Minibinder design against carboxymuconolactone decarboxylase

The target is a bacterial carboxymuconolactone decarboxylase.

Target sequence: MSNDRYARGLGRLSEVHGMVGEGVLDEVRAIAPDFARMVVEFPYGDIHSRPGLSARDRQLAIVSALTAMGNVEAELVIHMRAALRTGVTRDELVEVVMQVAPYAGFPVTLNAILAAKRLFEDLDREAGREAAAE

Starting binder sequence: SKEVEEALKLIAEGKFTEKTARKLAKKIEPTLEDAEEIVRKLAESGQLKSDVAISFIGSLMRKLSERGNSDDVKKVYDLFMELKQ

This is the structural model for those sequences.
Amino acid sequence: MSNDRYARGLGRLSEVHGMVGEGVLDEVRAIAPDFARMVVEFPYGDIHSRPGLSARDRQLAIVSALTAMGNVEAELVIHMRAALRTGVTRDELVEVVMQVAPYAGFPVTLNAILAAKRLFEDLDREAGREAAAE
Amino acid sequence: SKEVEEALKLIAEGKFTEKTARKLAKKIEPTLEDAEEIVRKLAESGQLKSDVAISFIGSLMRKLSERGNSDDVKKVYDLFMELKQ
């Protein structure tokens, strides 16, 4: 019944992340189900699903904000991976992080660049395992 | 529709890749029945846990939600959760 926000959010979250709320969201749901629902409804159902910006451009904005915050590496890496799924290239992802430095400083942006590097290495290992398994 | 038939064919042939899935997701206009059939076909082919498959299912749910079909989205999600074990 009044589930349009949740349904819209569930679709967008799943599309962008290639996961249906697994991992952190499942763990949150186990002890804070209403908060887990809010994570689906507000960031994804209400904001990410708005017209006017592509999913790609929204992920670039999210990565920029999380880079500038610092100390949120798990969320940053999750959203970097999502950015790549929406069509952002690895080079573009690095450019976005570099662009944050004039406004948030070198320490947080160097940390984010290294997080991106580790992500790229993880992705290459995943691709190598898939190719070897054939 | 054409896109639904193409998706089912590519899944059956083992050719459902991220590139082809993303292309189809842009054009596809699924009914609930279409979405459920696609989820079942992905499960049959052992693909239901892949990032590509889950992202495509997310696109199906998004398309259903855009037409005001929130109950249908729940049905697709519940089917996915049931079949992924």

Nothing here is measured in an experiment: all structures and binding effects are computed predictions.

1. The first design makes the replacements E18D, D71N and F80D in the starting binder, our initial baseline, and predicted binding is weaker. In the baseline, Glu18 on binder helix 2 forms a salt bridge with target Arg85. On helix 5, Phe80 rests against target Val20, while Asp71 has no lasting contact. The variant cannot be placed reliably on the target. Putting a charge beside a valine may be costly, but the three effects cannot be separated.

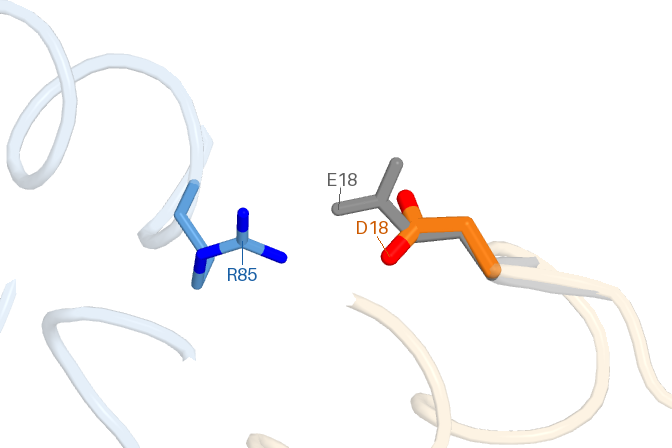
E18D near target Arg85, with the variant overlaid on the baseline pose; old side chains are gray, new ones orange and target residues blue. The close-ups each come from a single predicted structure, whose polar contacts are dashed; a bond that most other predictions lack is treated as absent in the text.

2. M61L, on binder helix 4, gives a predicted loss. Met61 lies against target Leu10 and Gly11, and with leucine the model finds no dependable binding arrangement. Both side chains are hydrophobic, so the branched shape of leucine may fit this stretch of target helix less well.

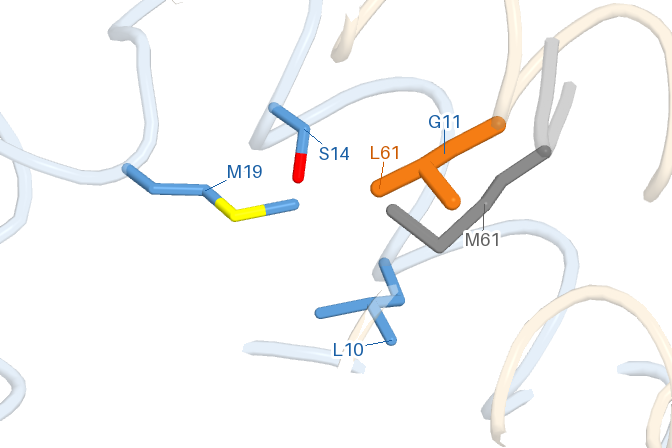
M61L beside target Leu10, Gly11, Ser14 and Met19.

3. Together, S55L and S59Y on helix 4 are predicted to be harmful. Both binder serines hydrogen-bond to target Glu15, Ser55 through the glutamate's backbone. The variant's placement is uncertain. Small polar side chains plausibly suit this close approach better than bulky ones, though neither replacement is tested alone.

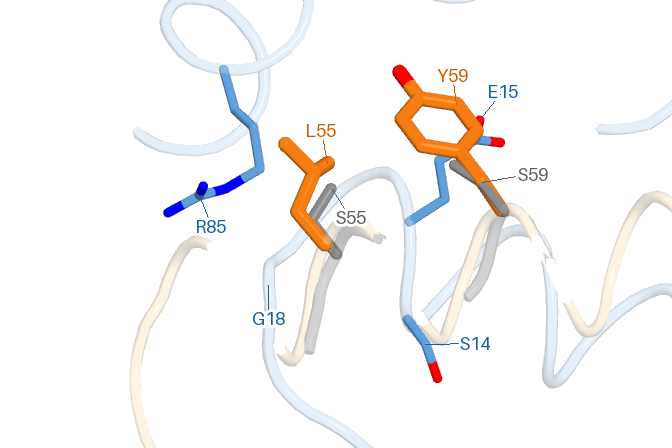
S55L and S59Y overlaid on the baseline pose, with target Ser14, Glu15, Gly18 and Arg85.

4. With R62Y, also on helix 4, predicted binding is weaker. Binder Arg62 leans on target Glu15 and forms a salt bridge with it, despite the nearby positive charge of target Arg12. The tyrosine variant yields no trustworthy complex. A reasonable inference is that the attraction to Glu15 is worth more than relief from that repulsion.

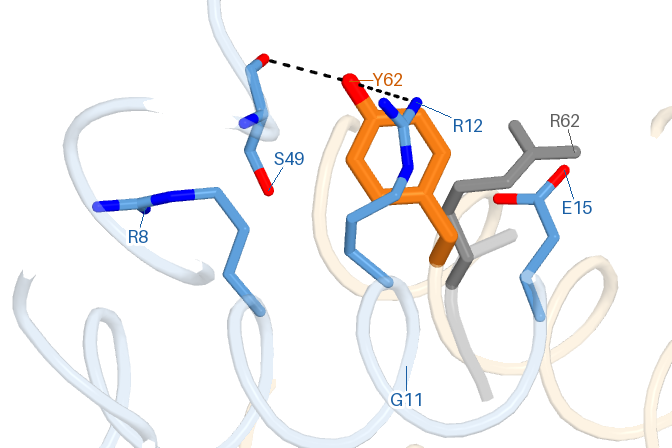
R62Y among target Arg8, Gly11, Arg12 and Glu15.

5. Combining E18D, M61S and Y77M leaves predicted binding about the same, and the baseline stays. Binder Asp18 loses the bridge to target Arg85, and Ser61 only grazes target Gly11. On helix 5, Met77 covers target Leu10 and Gly11, where Tyr77 covers Leu10 and Val20. The binder also shifts: its Asp51 gains a hydrogen bond to the backbone of target Met19, and its Ile54 reaches target Ser14 and Glu22. These additions may offset the losses, so Met61 is dispensable in at least this setting.

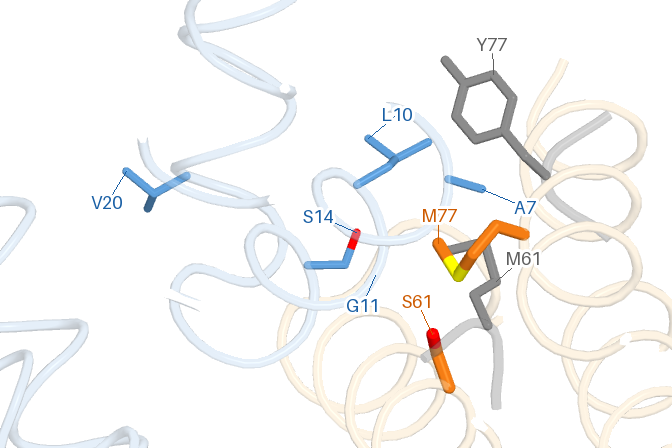
Y77M and M61S with target Ala7, Leu10, Gly11, Ser14 and Val20.

6. E18D, S59P and M61R bring a predicted loss. The baseline residues contact target Arg85, Glu15 and the Leu10–Gly11 patch, respectively, and the variant has no reliable position. Proline can disrupt helix 4 and lacks the serine hydroxyl, while arginine brings charge to a nonpolar patch. Either could contribute.

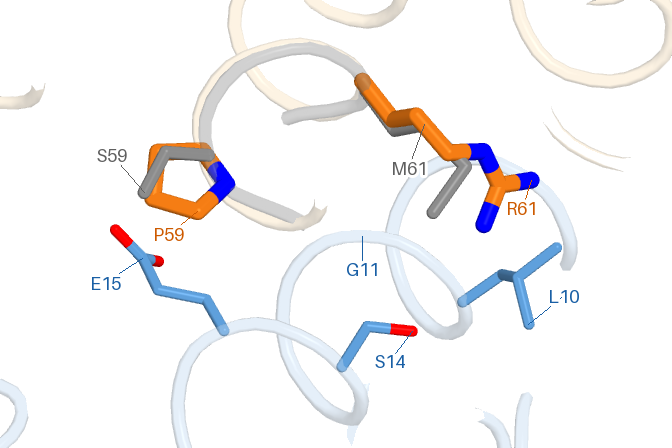
M61R and S59P overlaid on the baseline pose, with target Leu10, Gly11, Ser14 and Glu15.

7. With S50M, I54Y and F80M, predicted binding is much stronger, and this design becomes the baseline. On helix 4, Tyr54 keeps the isoleucine's contacts with target Gly18 and Met19 but exchanges Val20 for Glu22. Binder Met80 leaves Val20 and just brushes target Ser14 and Glu22, while Met50, in a loop, makes no stable contact. Elsewhere, binder Tyr77 trades Val20 for packing and a hydrogen bond with Glu22, Asp51 bonds to the target Met19 backbone, and Lys84 loses its bridge to Glu22. The gain may come from this regrouping around Glu22, but no single replacement can claim it.

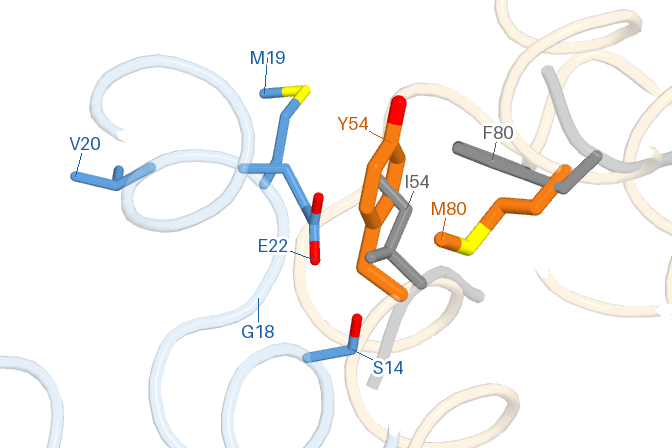
I54Y and F80M with target Ser14, Gly18, Met19, Val20 and Glu22.

8. E18D on its own is predicted to be harmless, with no real gain, and is not kept. Aspartate has the same charge as binder Glu18 but is one carbon shorter, and it no longer holds target Arg85. This particular salt bridge therefore seems to contribute little.

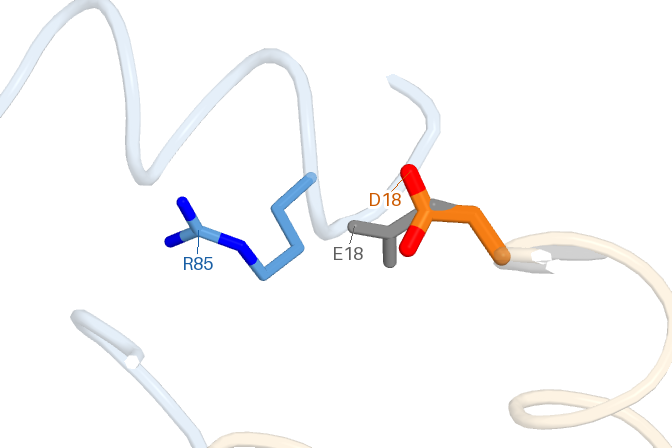
E18D and target Arg85.

9. The replacements R22M, D51L and Y54S produce a large predicted loss. In the baseline, Arg22 on helix 2 hydrogen-bonds to the backbone of target Arg85. On helix 4, Asp51 pairs with that arginine's charge and bonds to the target Met19 backbone, and Tyr54 lies over target Gly18, Met19 and Glu22. No convincing complex emerges for the variant. Removing both polar anchors and the ring probably explains this, although their shares are unknown.

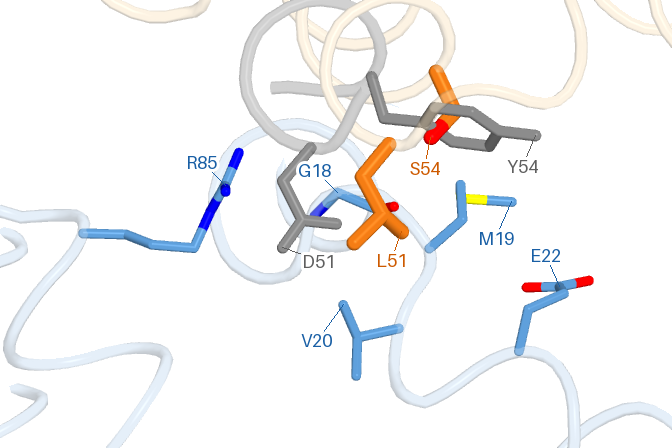
D51L and Y54S with target Gly18, Met19, Val20, Glu22 and Arg85.

10. K49E, in the binder loop before helix 4, weakens predicted binding. Lysine and glutamate alike only skim target Met19, so the contacts do not explain the result. A longer-range effect of reversing the charge is possible.

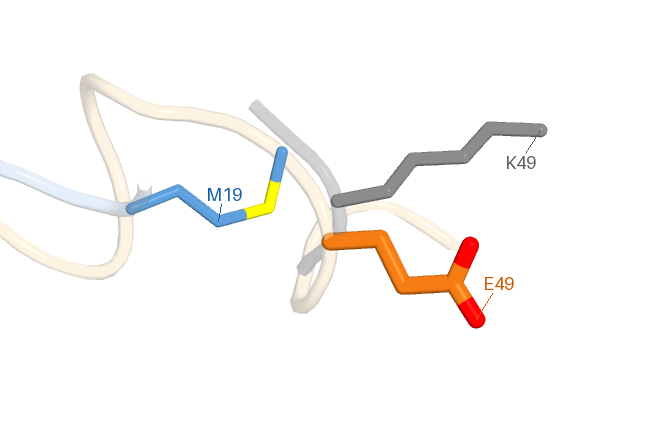
K49E beside target Met19.

11. G58Y with R62K, both on helix 4, is predicted to be very harmful. Binder Gly58 lightly meets target Gly11, Ser14 and Glu15, and Arg62 bridges to Glu15. The model cannot settle the variant on the target. A tyrosine may simply not fit where the helices come so close. Lysine keeps the positive charge, but its different geometry could also matter.

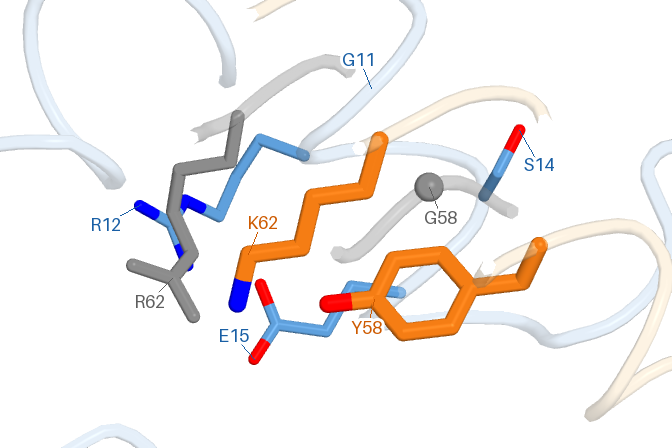
G58Y and R62K facing target Gly11, Arg12, Ser14 and Glu15.

12. S70D, on helix 5, gives a predicted gain and joins the baseline. Binder Ser70 hydrogen-bonds to target Asp4. Asp70 bonds to target Ser2 and the Asp4 backbone, and sits against Ser2, Asp4 and Ala7. New backbone-to-backbone hydrogen bonds also link binder Ser65 to target Ser2 and binder Glu66 to target Met1. A carboxylate is a good hydrogen-bond acceptor, and this fuller engagement of the target's N-terminus apparently outweighs the like charge of Asp4.

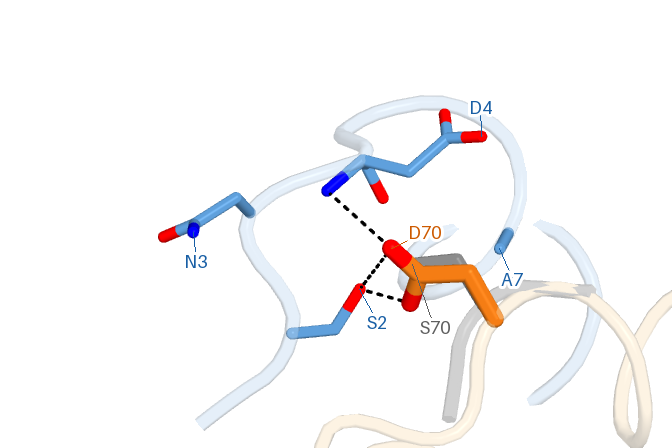
S70D with target Ser2, Asn3, Asp4 and Ala7.

13. For K49A with D51N, predicted binding is much weaker. Binder position 49 stays in marginal contact with target Met19. In the current baseline, Asp51 bonds to the backbones of target Met19 and Val20 and forms salt bridges with target Arg81 and Arg85. Asn51 keeps the backbone bonds but loses both bridges, while binder Ser55 switches from packing against Arg85 to hydrogen bonding with it. Since asparagine is about the size of aspartate, the missing charge is a likely cause, though losing Lys49 may add to it.

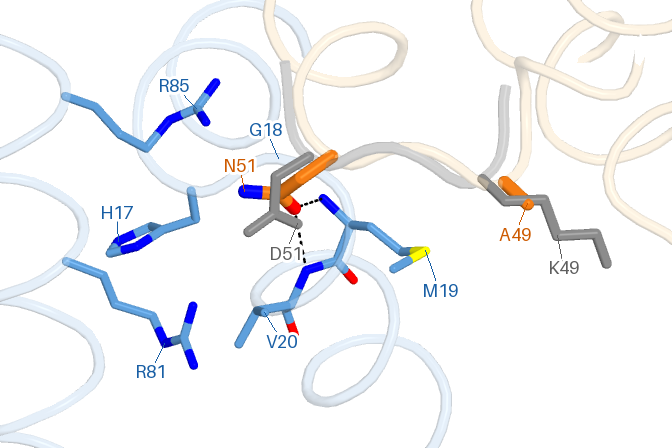
D51N and K49A with target Gly18, Met19, Val20, Arg81 and Arg85.

14. Pairing D51T with D70S leads to a large predicted loss. Binder Thr51 touches target Arg85 but makes neither the aspartate's salt bridges nor its backbone bonds. Ser70 retains only a hydrogen bond to target Asp4, and the backbone links to target Met1 and Ser2 disappear. D70S undoes the predicted gain of design 12, so both replacements probably cost something.

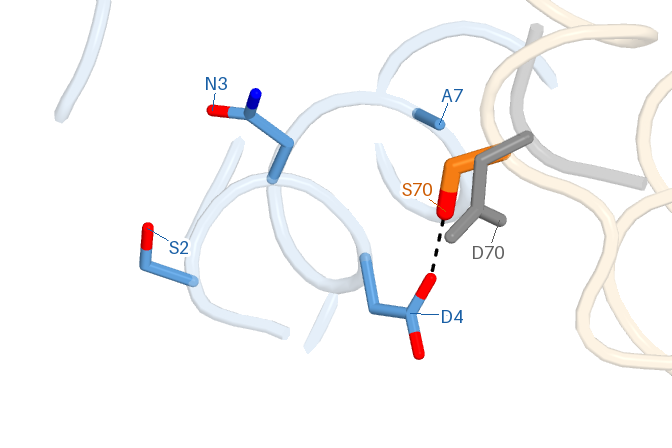
D70S with target Ser2, Asn3, Asp4 and Ala7.

15. Y77K, on helix 5, makes predicted binding far weaker. Binder Tyr77 now nestles against target Leu10, Glu22 and Arg29 and hydrogen-bonds to the last two. Lysine still reaches Leu10 and forms a salt bridge with Glu22, but loses Arg29. The site appears to favor a neutral ring whose hydroxyl can serve both an acidic and a basic partner.

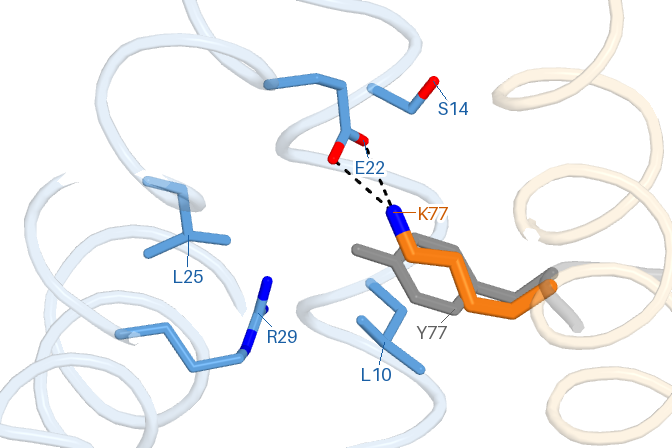
Y77K among target Leu10, Ser14, Glu22, Leu25 and Arg29.

16. M50S and M81K together are predicted to be helpful, and both enter the baseline. The restored loop residue Ser50 has only a glancing contact with target Met19. On helix 5, Met81 hardly meets target Glu22 and Asp26, whereas Lys81 forms salt bridges with both, despite nearby target Arg29. Binder Asp51 also gains packing against target Arg85, and the binder's Tyr54 backbone bonds to target Ser14. Matching the acidic pair is the likeliest explanation, but M81K is not tested separately.

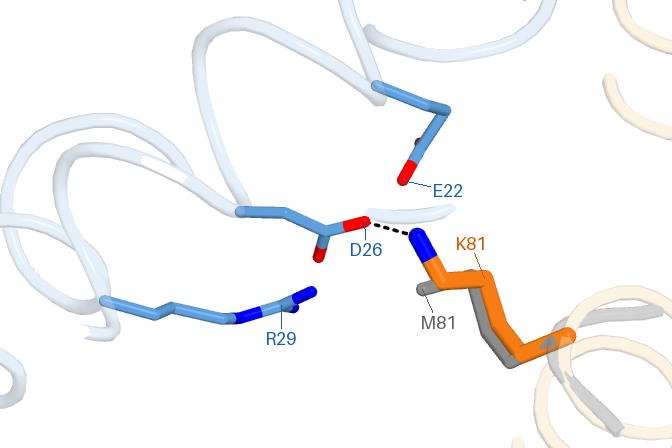
M81K with target Glu22, Asp26 and Arg29.

17. The replacement Y77R causes a large predicted loss. Binder Arg77 contacts target Leu10 and bridges to Glu22, but puts a positive charge beside target Arg29, where tyrosine makes a hydrogen bond. Binder Lys81 also loses its own bridge to Glu22. As with lysine at this position, a new salt bridge seems a poor exchange for the tyrosine's packing and hydrogen bonds.

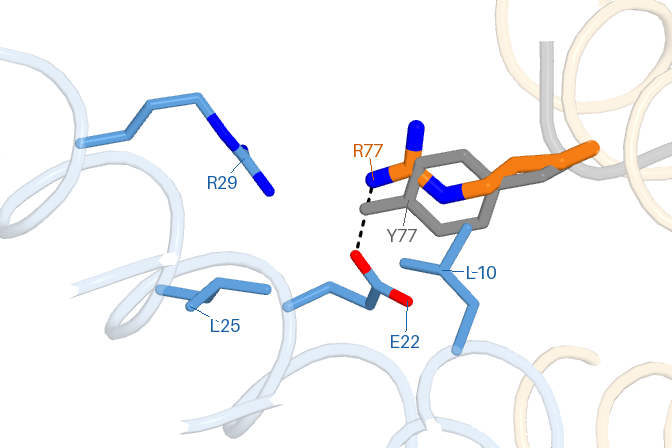
Y77R among target Leu10, Glu22, Leu25 and Arg29.

18. With S55K, S65Q and D70M, predicted binding is much weaker. In the baseline, binder Ser55 bonds to the backbone of target Glu15, Ser65 on helix 4 lies at the edge of target Met1, Ser2 and Arg8, and Asp70 bonds to target Ser2 and Asp4. The variant's binding geometry is unresolved. Lysine may crowd a tight site, and methionine cannot reproduce the carboxylate's hydrogen bonds, but the individual effects are unknown.

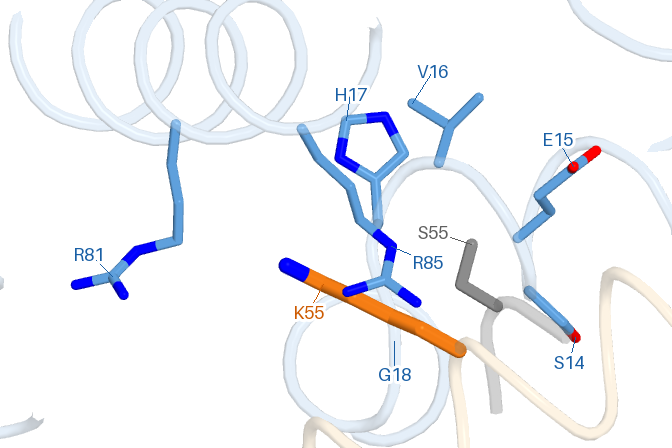
S55K with target Ser14, Glu15, Gly18, Arg81 and Arg85.

The best design overall is design 16, whose predicted binding is much stronger than the starting binder's and whose interface is modelled with confidence. It carries I54Y, S70D, F80M and M81K, with position 50 back at its original serine.

Final binder sequence: SKEVEEALKLIAEGKFTEKTARKLAKKIEPTLEDAEEIVRKLAESGQLKSDVAYSFIGSLMRKLSERGNDDDVKKVYDLMKELKQ

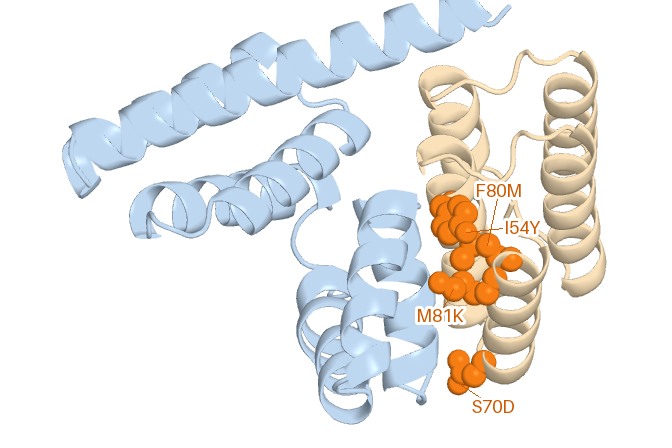
The final complex, with the target pale blue, the binder pale orange and side chains that differ from the start as orange spheres.

For this target, the predictions favor an interface carried by binder helices 4 and 5. On helix 4, they favor aspartate at 51, pairing with target Arg81 and Arg85 while bonding to the Met19 and Val20 backbone. Tyrosine at 54 covers target Gly18, Met19 and Glu22, although its benefit is seen only in a combination that includes Met80. Around target Glu15, the favored binder residues are small ones at 55, 58 and 59, and arginine at 62. On helix 5, the predictions favor aspartate at 70 for the target's N-terminus, tyrosine at 77 between target Leu10, Glu22 and Arg29, and probably lysine at 81 for target Glu22 and Asp26.

Single replacements argue against a positive charge at binder position 77, glutamate at 49, leucine at 61 and tyrosine at 62. Combined replacements also suggest keeping the charge at 51 and avoiding bulky residues or proline where helix 4 passes target Glu15. Salt bridges need judging by their surroundings: the one from binder Glu18 can go with little predicted effect, while creating one at position 77 at the expense of tyrosine brings a large predicted loss.